Student: The target is a CAP-Gly domain-containing protein from Piromyces: MASRKRLSSMSSTSSNNEEIPINSIVKVKSTGLEGILLYAGKTDFKDGIWYGIRLFNEGQGKNNGSVNGVYYFDCPPNSGVFVLRKNIELIEAYNPAPVVNQFTPPQSPYGIT

The starting nanobody, numbered sequentially, is: QVQLQESGGGLVQAGGSLRLSCAASGNISGGNLTGWYRQAPGKERELVAGITPRGRELYADSVKGRFTISRDNAKNTVYLQMNSLKPEDTAVYYCAVVGPRVVGPNGFPFYWGQGTQVTVSS

The predicted pose of the binder on its target:
Amino acid sequence: MASRKRLSSMSSTSSNNEEIPINSIVKVKSTGLEGILLYAGKTDFKDGIWYGIRLFNEGQGKNNGSVNGVYYFDCPPNSGVFVLRKNIELIEAYNPAPVVNQFTPPQSPYGIT
Amino acid sequence: QVQLQESGGGLVQAGGSLRLSCAASGNISGGNLTGWYRQAPGKERELVAGITPRGRELYADSVKGRFTISRDNAKNTVYLQMNSLKPEDTAVYYCAVVGPRVVGPNGFPFYWGQGTQVTVSS
């Protein structure tokens, strides 16, 4: 993996130098709730950079990944939260180098049929 | 697609132990979290224990020190050892795989088993 080369490809996203990769496992510090980071960016409901998390425990969140009709990420009802970066603890960074055999079969239902 | 089958549930007296097994058809090591959820009557499904791709173990506070999750990648199987069981552990236990985020109308990959009943008598 050419990490130096990624400098040229993703280095221009310097706002993300300290960013947690999407799909990482994280904890919300204030509540101790854990989940998967699925969004990082600006939102229509508040100023600042917000982090959208699908909580592992359904029903403990505040949204379904959309707020006031604006879509940000997919999650079950009442299972998403948006928090600021300072309220996030990284548990395990997402590794984009997948294993040889995935859990999705060849006819993956996502986006195919 | 991944299919998950739980086994090892049953009736046990308080203070007893059970070991749940979850056999997967397909590779579960590519998911973000593999683990066990439980749902008691009238309650929402909660994560009991999970194991990450790098082997970090996550536990609900209510089971820490009593339950242990483990994974055997060669057998494509995840285990939950439940010790010092209490009546409040009575629930249907589900094996689950929470996969990486995927783009599209399907939303997000989440695979569940059929569940296995654990009943802890006082």
């Amino acid at each position: 993996m050419a990490s130096r080369k990624r400098l040229s490809s993703m280095s221009s996203t310097s706002s993300n130098n300290e960013e947690i990769p999407i799909n990482s496992i994280v904890k919300v510090k204030s509540t101790g709730l854990e989940g998967i980071l699925l969004y990082a960016g600006k939102t229509d409901f508040k100023d600042g950079i917000w982090y959208g998390i699908r909580l592992f425990n359904e029903g403990q969140g505040k949204n379904n990944g959309s707020v006031n009709g604006v879509y940000y990420f997919d999650c079950p009802p009442n299972s998403g939260v948006f928090v600021l970066r300072k309220n996030i603890e990284l548990i395990e960074a997402y590794n984009p180098a997948p294993v040889v055999n995935q859990f999705t079969p060849p006819q993956s239902p996502y986006g195919i049929t | 697609q991944v299919q998950l089958q739980e086994s090892g549930g049953g009736l046990v007296q308080a203070g007893g132990s059970l070991r749940l097994s979850c056999a997967a058809s397909g590779n579960i090591s590519g998911g973000n979290l593999t683990g066990w959820y439980r749902q008691a009557p009238g309650k929402e499904r909660e994560l009991v224990a999970g194991i990450t791709p790098r082997g970090r173990e996550l536990y609900a506070d209510s089971v820490k020190g009593r339950f242990t999750i483990s994974r055997d990648n060669a057998k494509n199987t995840v285990y939950l050892q439940m010790n010092s069981l209490k009546p409040e552990d009575t629930a249907v236990y589900y094996c689950a795989v929470v996969g990486p985020r995927v783009v599209g109308p399907n939303g997000f990959p989440f695979y569940w088993g059929q569940g296995t009943q654990v009943t802890v008598s006082s």

Tutor: Nothing here is measured in a lab; every structure and outcome is a computer prediction.

Student: What happens with asparagine in place of the binder's Leu33, in CDR1?

Tutor: The mutant is far less likely to bind, by the model. Leu33 rests against target Phe56, and with asparagine no reliable complex emerges. A polar amide is probably a poor partner for that greasy ring.

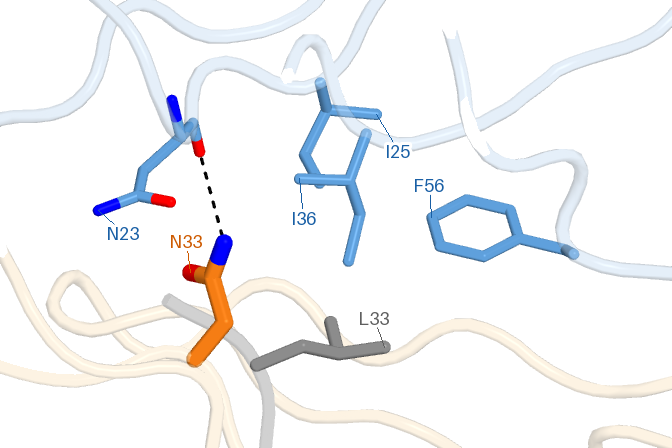
Asparagine in place of Leu33 near target Ile25, Ile36 and Phe56, with the old side chain gray, the new one orange and target residues blue. Dashes in these pictures mark polar contacts in a single prediction; the discussion ignores those that don't recur across predictions.

Student: What about tyrosine in place of Phe108, in CDR3?

Tutor: Predicted binding is essentially unchanged. The ring still touches target Pro76 and exchanges target Arg54 for Asp74 as the binder shifts. Small gains and losses elsewhere may cancel out. The starting design remains the running best.

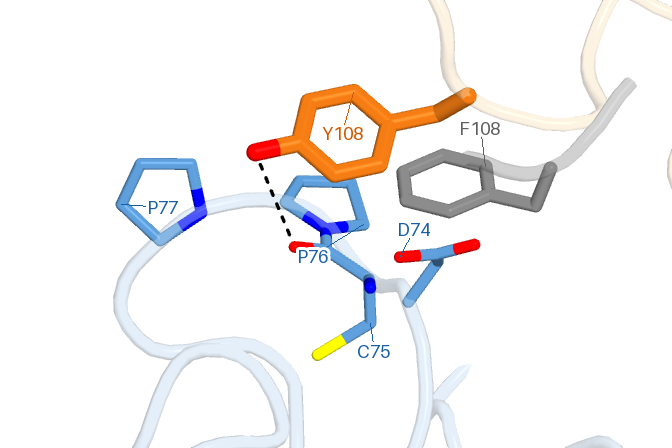
Tyrosine in place of Phe108, with target Asp74 and Pro76.

Student: And methionine in place of Gly30 in CDR1, with tryptophan in place of both Asn106 and Phe108 in CDR3?

Tutor: The model makes this mutant less likely to bind. The binder docks differently: Trp106 reaches target Pro105 and Thr113, while Trp108 meets target Asp74, Pro106, Ser108 and Tyr110. Position 30 has no lasting contact either way. The big rings may draw the loop toward the target's tail, but no single edit can be blamed.

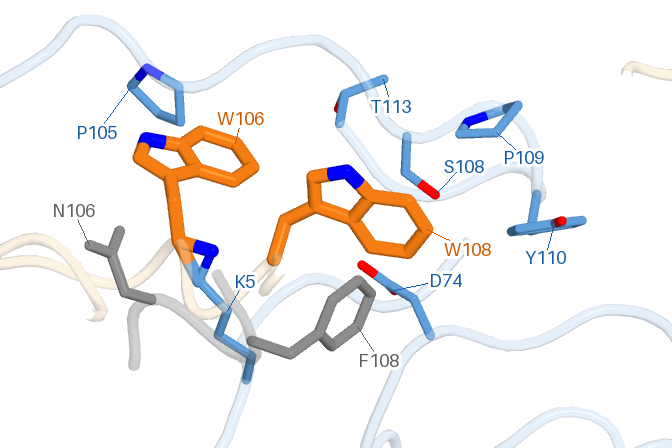
Tryptophan in place of Asn106 and Phe108, with target Asp74, Pro105, Tyr110 and Thr113.

Student: How does glycine in place of Thr52, in CDR2, fare?

Tutor: It is less likely to bind, by the model. Thr52 sits against target Ile25 and Glu92 and hydrogen-bonds to that glutamate. Glycine has no side chain for either job, which may be why the complex becomes uncertain.

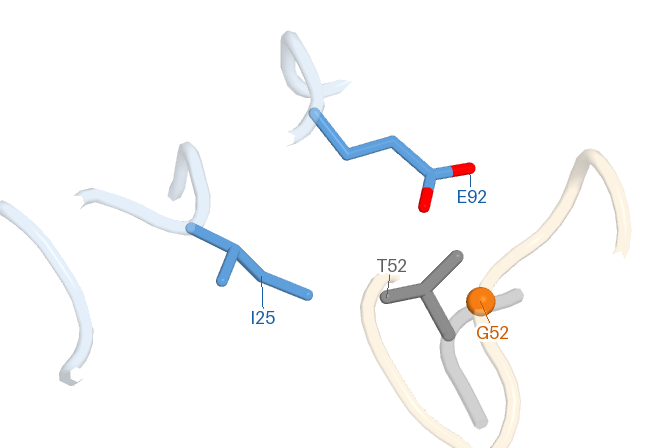
Glycine in place of Thr52, with target Ile25 and Glu92.

Student: Suppose we put glutamine in place of Phe108?

Tutor: The predicted chance of binding falls. The ring's packing against target Arg54 and Pro76 disappears, and glutamine finds no stable partner. The shifted binder gains a salt bridge from its Arg56 to target Glu34, apparently too little to compensate in this setting.

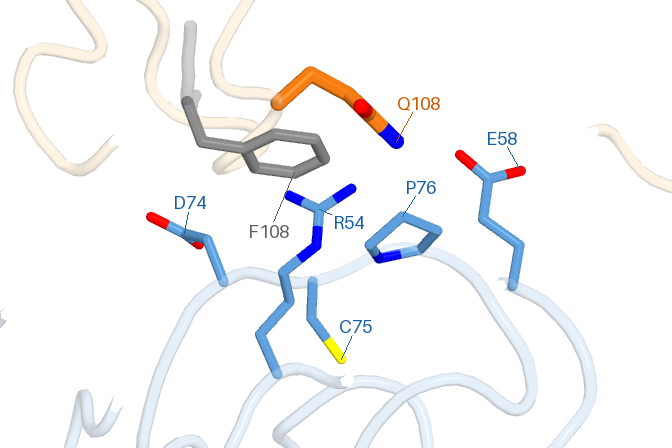
Glutamine in place of Phe108, with target Arg54, Asp74 and Pro76.

Student: What of lysine in place of both Leu33 and Phe108, plus tyrosine in place of Arg56 in CDR2?

Tutor: Binding becomes much less likely in the model, which cannot settle on a placement. These edits disturb the residues touching target Phe56, Arg54, Pro76 and Ile91. A charge against Phe56 plausibly hurts, though the effects cannot be separated.

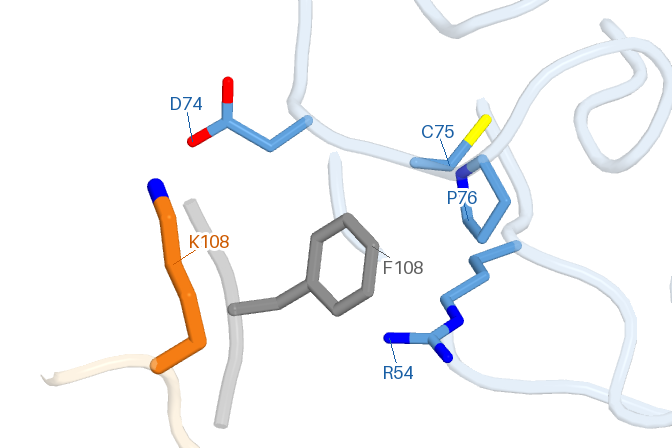
Lysine in place of Phe108, overlaid on the earlier pose, with target Arg54, Asp74 and Pro76.

Student: Does tryptophan in place of Gly104, in CDR3, matter?

Tutor: The mutant is about as likely to bind, by the model. Neither residue keeps in contact with the target, so there seems to be room for bulk but no reward. Contacts elsewhere reshuffle, and the starting design is still the running best.

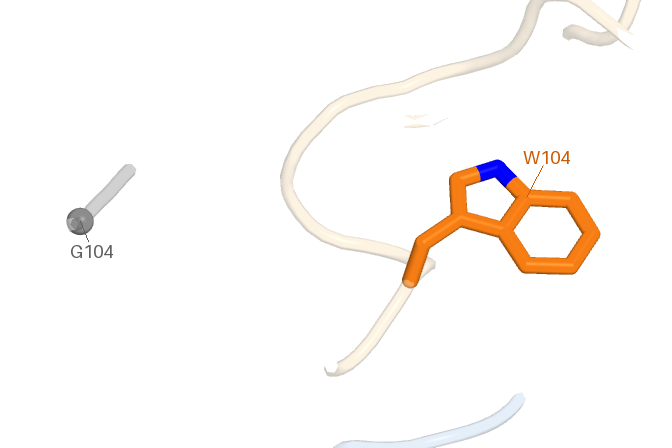
Tryptophan in place of Gly104, with no target residue near enough to show.

Student: How about serine in place of Gly107, threonine in place of Phe108 and aspartate in place of Phe110, all in CDR3?

Tutor: This mutant is more likely to bind, by the model, and becomes the running best, carrying all three edits forward. Phe110 lay against target Arg54, whereas Asp110 forms a salt bridge with it. Gly107 only grazed target Asp74, and neither Ser107 nor Thr108 holds a contact. The binder shifts, pairing its Arg56 with target Glu34 while losing contacts to target Asn23 and Tyr94. Charge pairing may make the ring at 108 dispensable, but the credit belongs to the set.

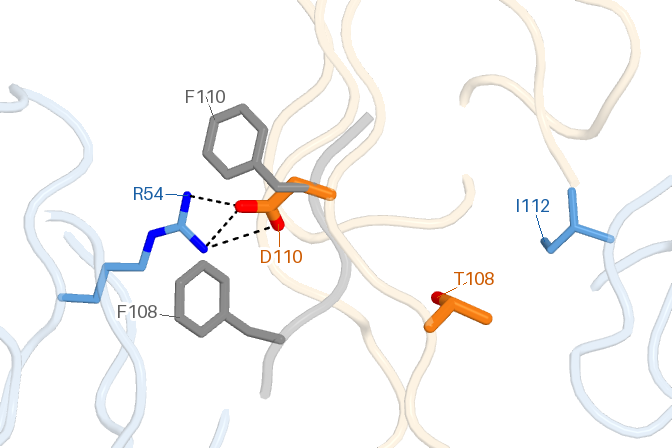
Threonine in place of Phe108 and aspartate in place of Phe110, with target Arg54 and Ile112.

Student: What comes of glycine in place of Leu33, methionine in place of the binder's Arg54 in CDR2, and threonine in place of Arg101 in CDR3?

Tutor: The model rates it far less likely to bind than the running best and finds no dependable pose. Leu33 covered target Phe56, the binder's Arg54 lay along target Glu92, and Arg101 made backbone hydrogen bonds with target Asn23 and Tyr94. Any of these losses could contribute.

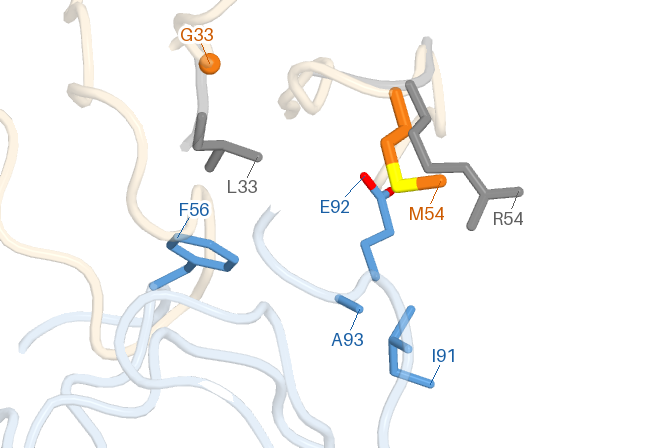
Glycine in place of Leu33 and methionine in place of Arg54, overlaid on the earlier pose, with target Phe56, Ile91 and Glu92.

Student: And lysine in place of Gly104?

Tutor: The predicted odds hardly move, so the running best stands. The pose shifts, but lysine, like glycine and tryptophan, makes no persistent contact. This position appears tolerant of both size and charge.

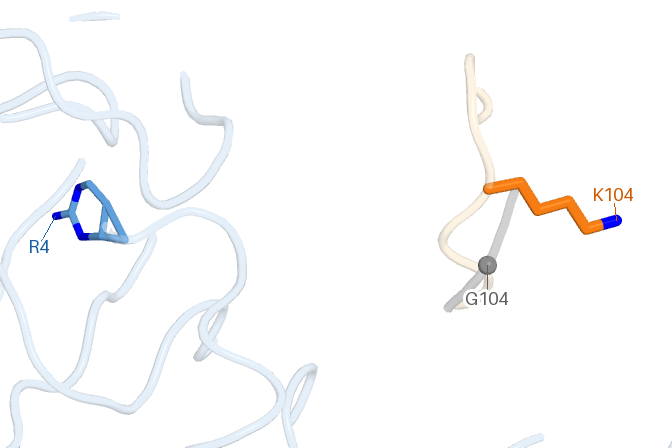
Lysine in place of Gly104, with target Arg4.

Student: What happens with tryptophan in place of Gly30, histidine in place of the binder's Arg54, and alanine in place of Val98 in CDR3?

Tutor: That mutant is much less likely to bind, by the model, and has no convincing pose. Gly30 had no regular partner, but Val98 touched target Phe56, and the binder's Arg54 lay against target Glu92 with a backbone hydrogen bond. Shorter side chains may weaken both patches, although no edit is isolated.

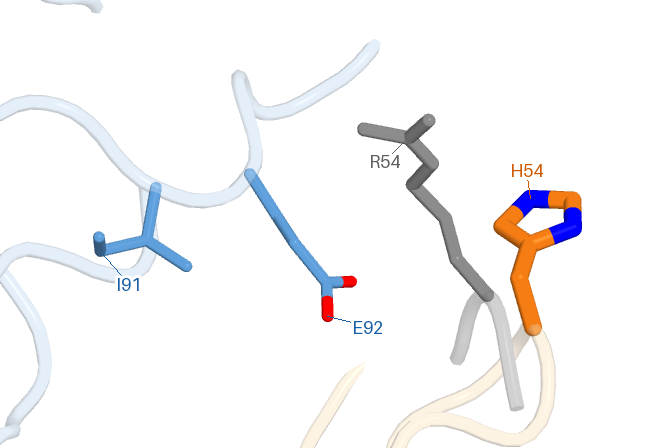
Histidine in place of Arg54, overlaid on the earlier pose, with target Ile91 and Glu92.

Student: What about phenylalanine in place of Leu58, in CDR2?

Tutor: By the model, binding is less likely. In the running best, Leu58 nestles against target Phe56. The larger ring meets target Glu34 and Ile91 instead, the pose moves, and the binder's Arg56 loses its salt bridge to Glu34. The ring may be crowding that pair.

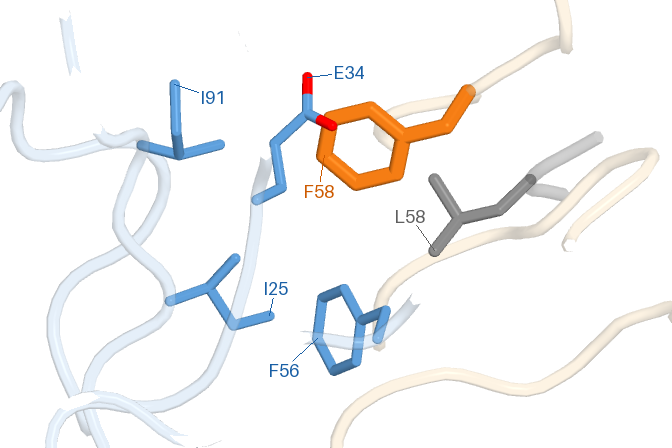
Phenylalanine in place of Leu58, with target Glu34, Phe56 and Ile91.

Student: How does tyrosine in place of Asp110 do?

Tutor: It leaves the mutant less likely to bind in the prediction. Tyrosine still leans on target Arg54, but the salt bridge is gone and the binder shifts. Since only this residue changes, it suggests that a negative charge suits that arginine better than a neutral ring.

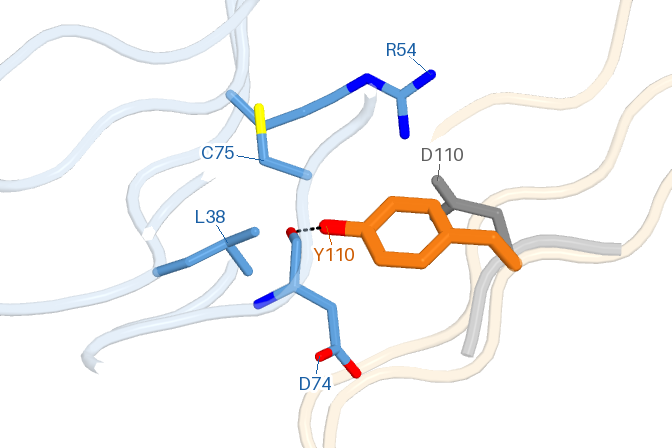
Tyrosine in place of Asp110, with target Leu38, Arg54 and Asp74.

Student: And asparagine in place of Thr52?

Tutor: The modelled likelihood of binding drops sharply, and no trustworthy pose remains. Asparagine can form hydrogen bonds, but it lacks threonine's compact branch and methyl group. Together with the glycine mutant, this suggests the spot needs both a snug fit against target Ile25 and a well-placed donor for Glu92.

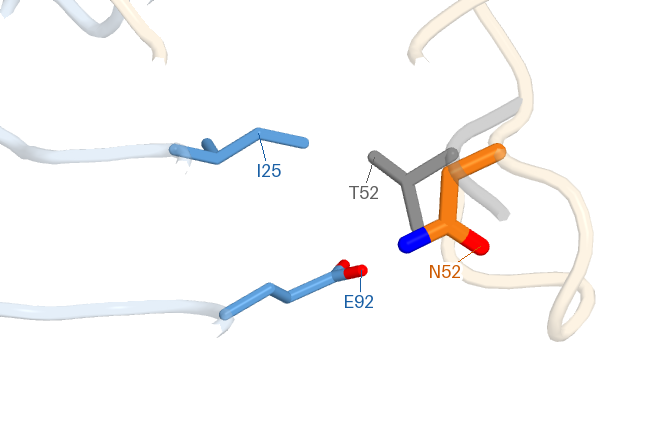
Asparagine in place of Thr52, overlaid on the earlier pose, with target Ile25 and Glu92.

Student: What does proline in place of the binder's Arg56 do?

Tutor: The model finds it far less likely to bind and cannot place it with confidence. In the running best, this arginine forms salt bridges with target Glu34 and Glu92 and rests on Ile91. Proline has neither the charge nor the reach, and may also distort CDR2.

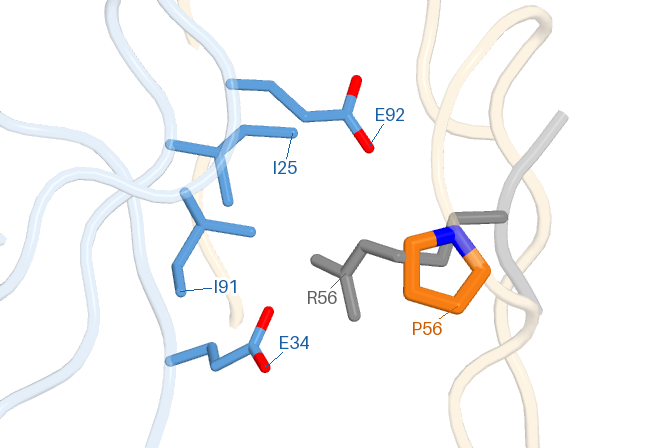
Proline in place of Arg56, overlaid on the earlier pose, with target Glu34, Ile91 and Glu92.

Student: What about alanine in place of Gly31, in CDR1?

Tutor: It is more likely to bind, by the model, and becomes the running best. The pose shifts, but neither residue steadily touches the target, so contacts at this position do not explain the gain. Alanine might stiffen the loop leading into Asn32 and Leu33.

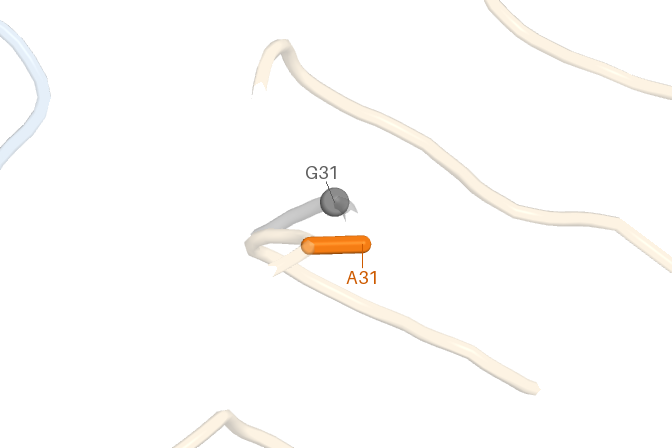
Alanine in place of Gly31, with no target residue near enough to show.

Student: Which design is best overall?

Tutor: That last mutant, which keeps Ala31, Ser107, Thr108 and Asp110. The model gives it a confident interface and makes it far more likely to bind than the start. Its sequence is: QVQLQESGGGLVQAGGSLRLSCAASGNISGANLTGWYRQAPGKERELVAGITPRGRELYADSVKGRFTISRDNAKNTVYLQMNSLKPEDTAVYYCAVVGPRVVGPNSTPDYWGQGTQVTVSS

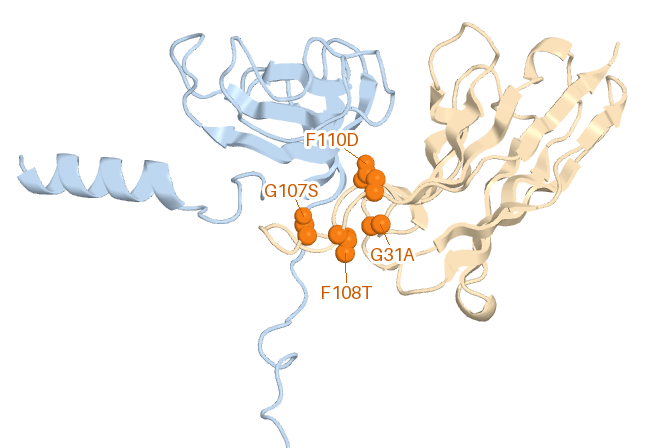
The whole final complex, with the target pale blue, the binder pale orange and side chains that differ from the start as orange spheres.

Student: So what does this target want from a binder?

Tutor: The predictions favor nonpolar packing around target Phe56, with matched charges nearby. In the final design, the binder's Leu33 and Leu58 cover that ring, helped by Asn32, which also hydrogen-bonds to target Asn23. Framework Tyr37 hydrogen-bonds to the Phe56 backbone, and framework Arg45 pairs with target Glu58.

In CDR2, they favor a small, branched hydroxyl residue, Thr52, against target Ile25 and Glu92, and a long positive one, Arg56, for target Glu34 and Glu92. The binder's Arg54 grips target Ile91 and Glu92, though it was only ever changed alongside other residues. In CDR3, they favor an acid at 110 facing target Arg54. Away from direct contact, alanine is preferred to glycine at 31, while 104 is permissive.

They disfavor a polar residue at 33, glycine or asparagine at 52, proline at 56, a bulky ring at 58, and trading the charge at 110 for tyrosine.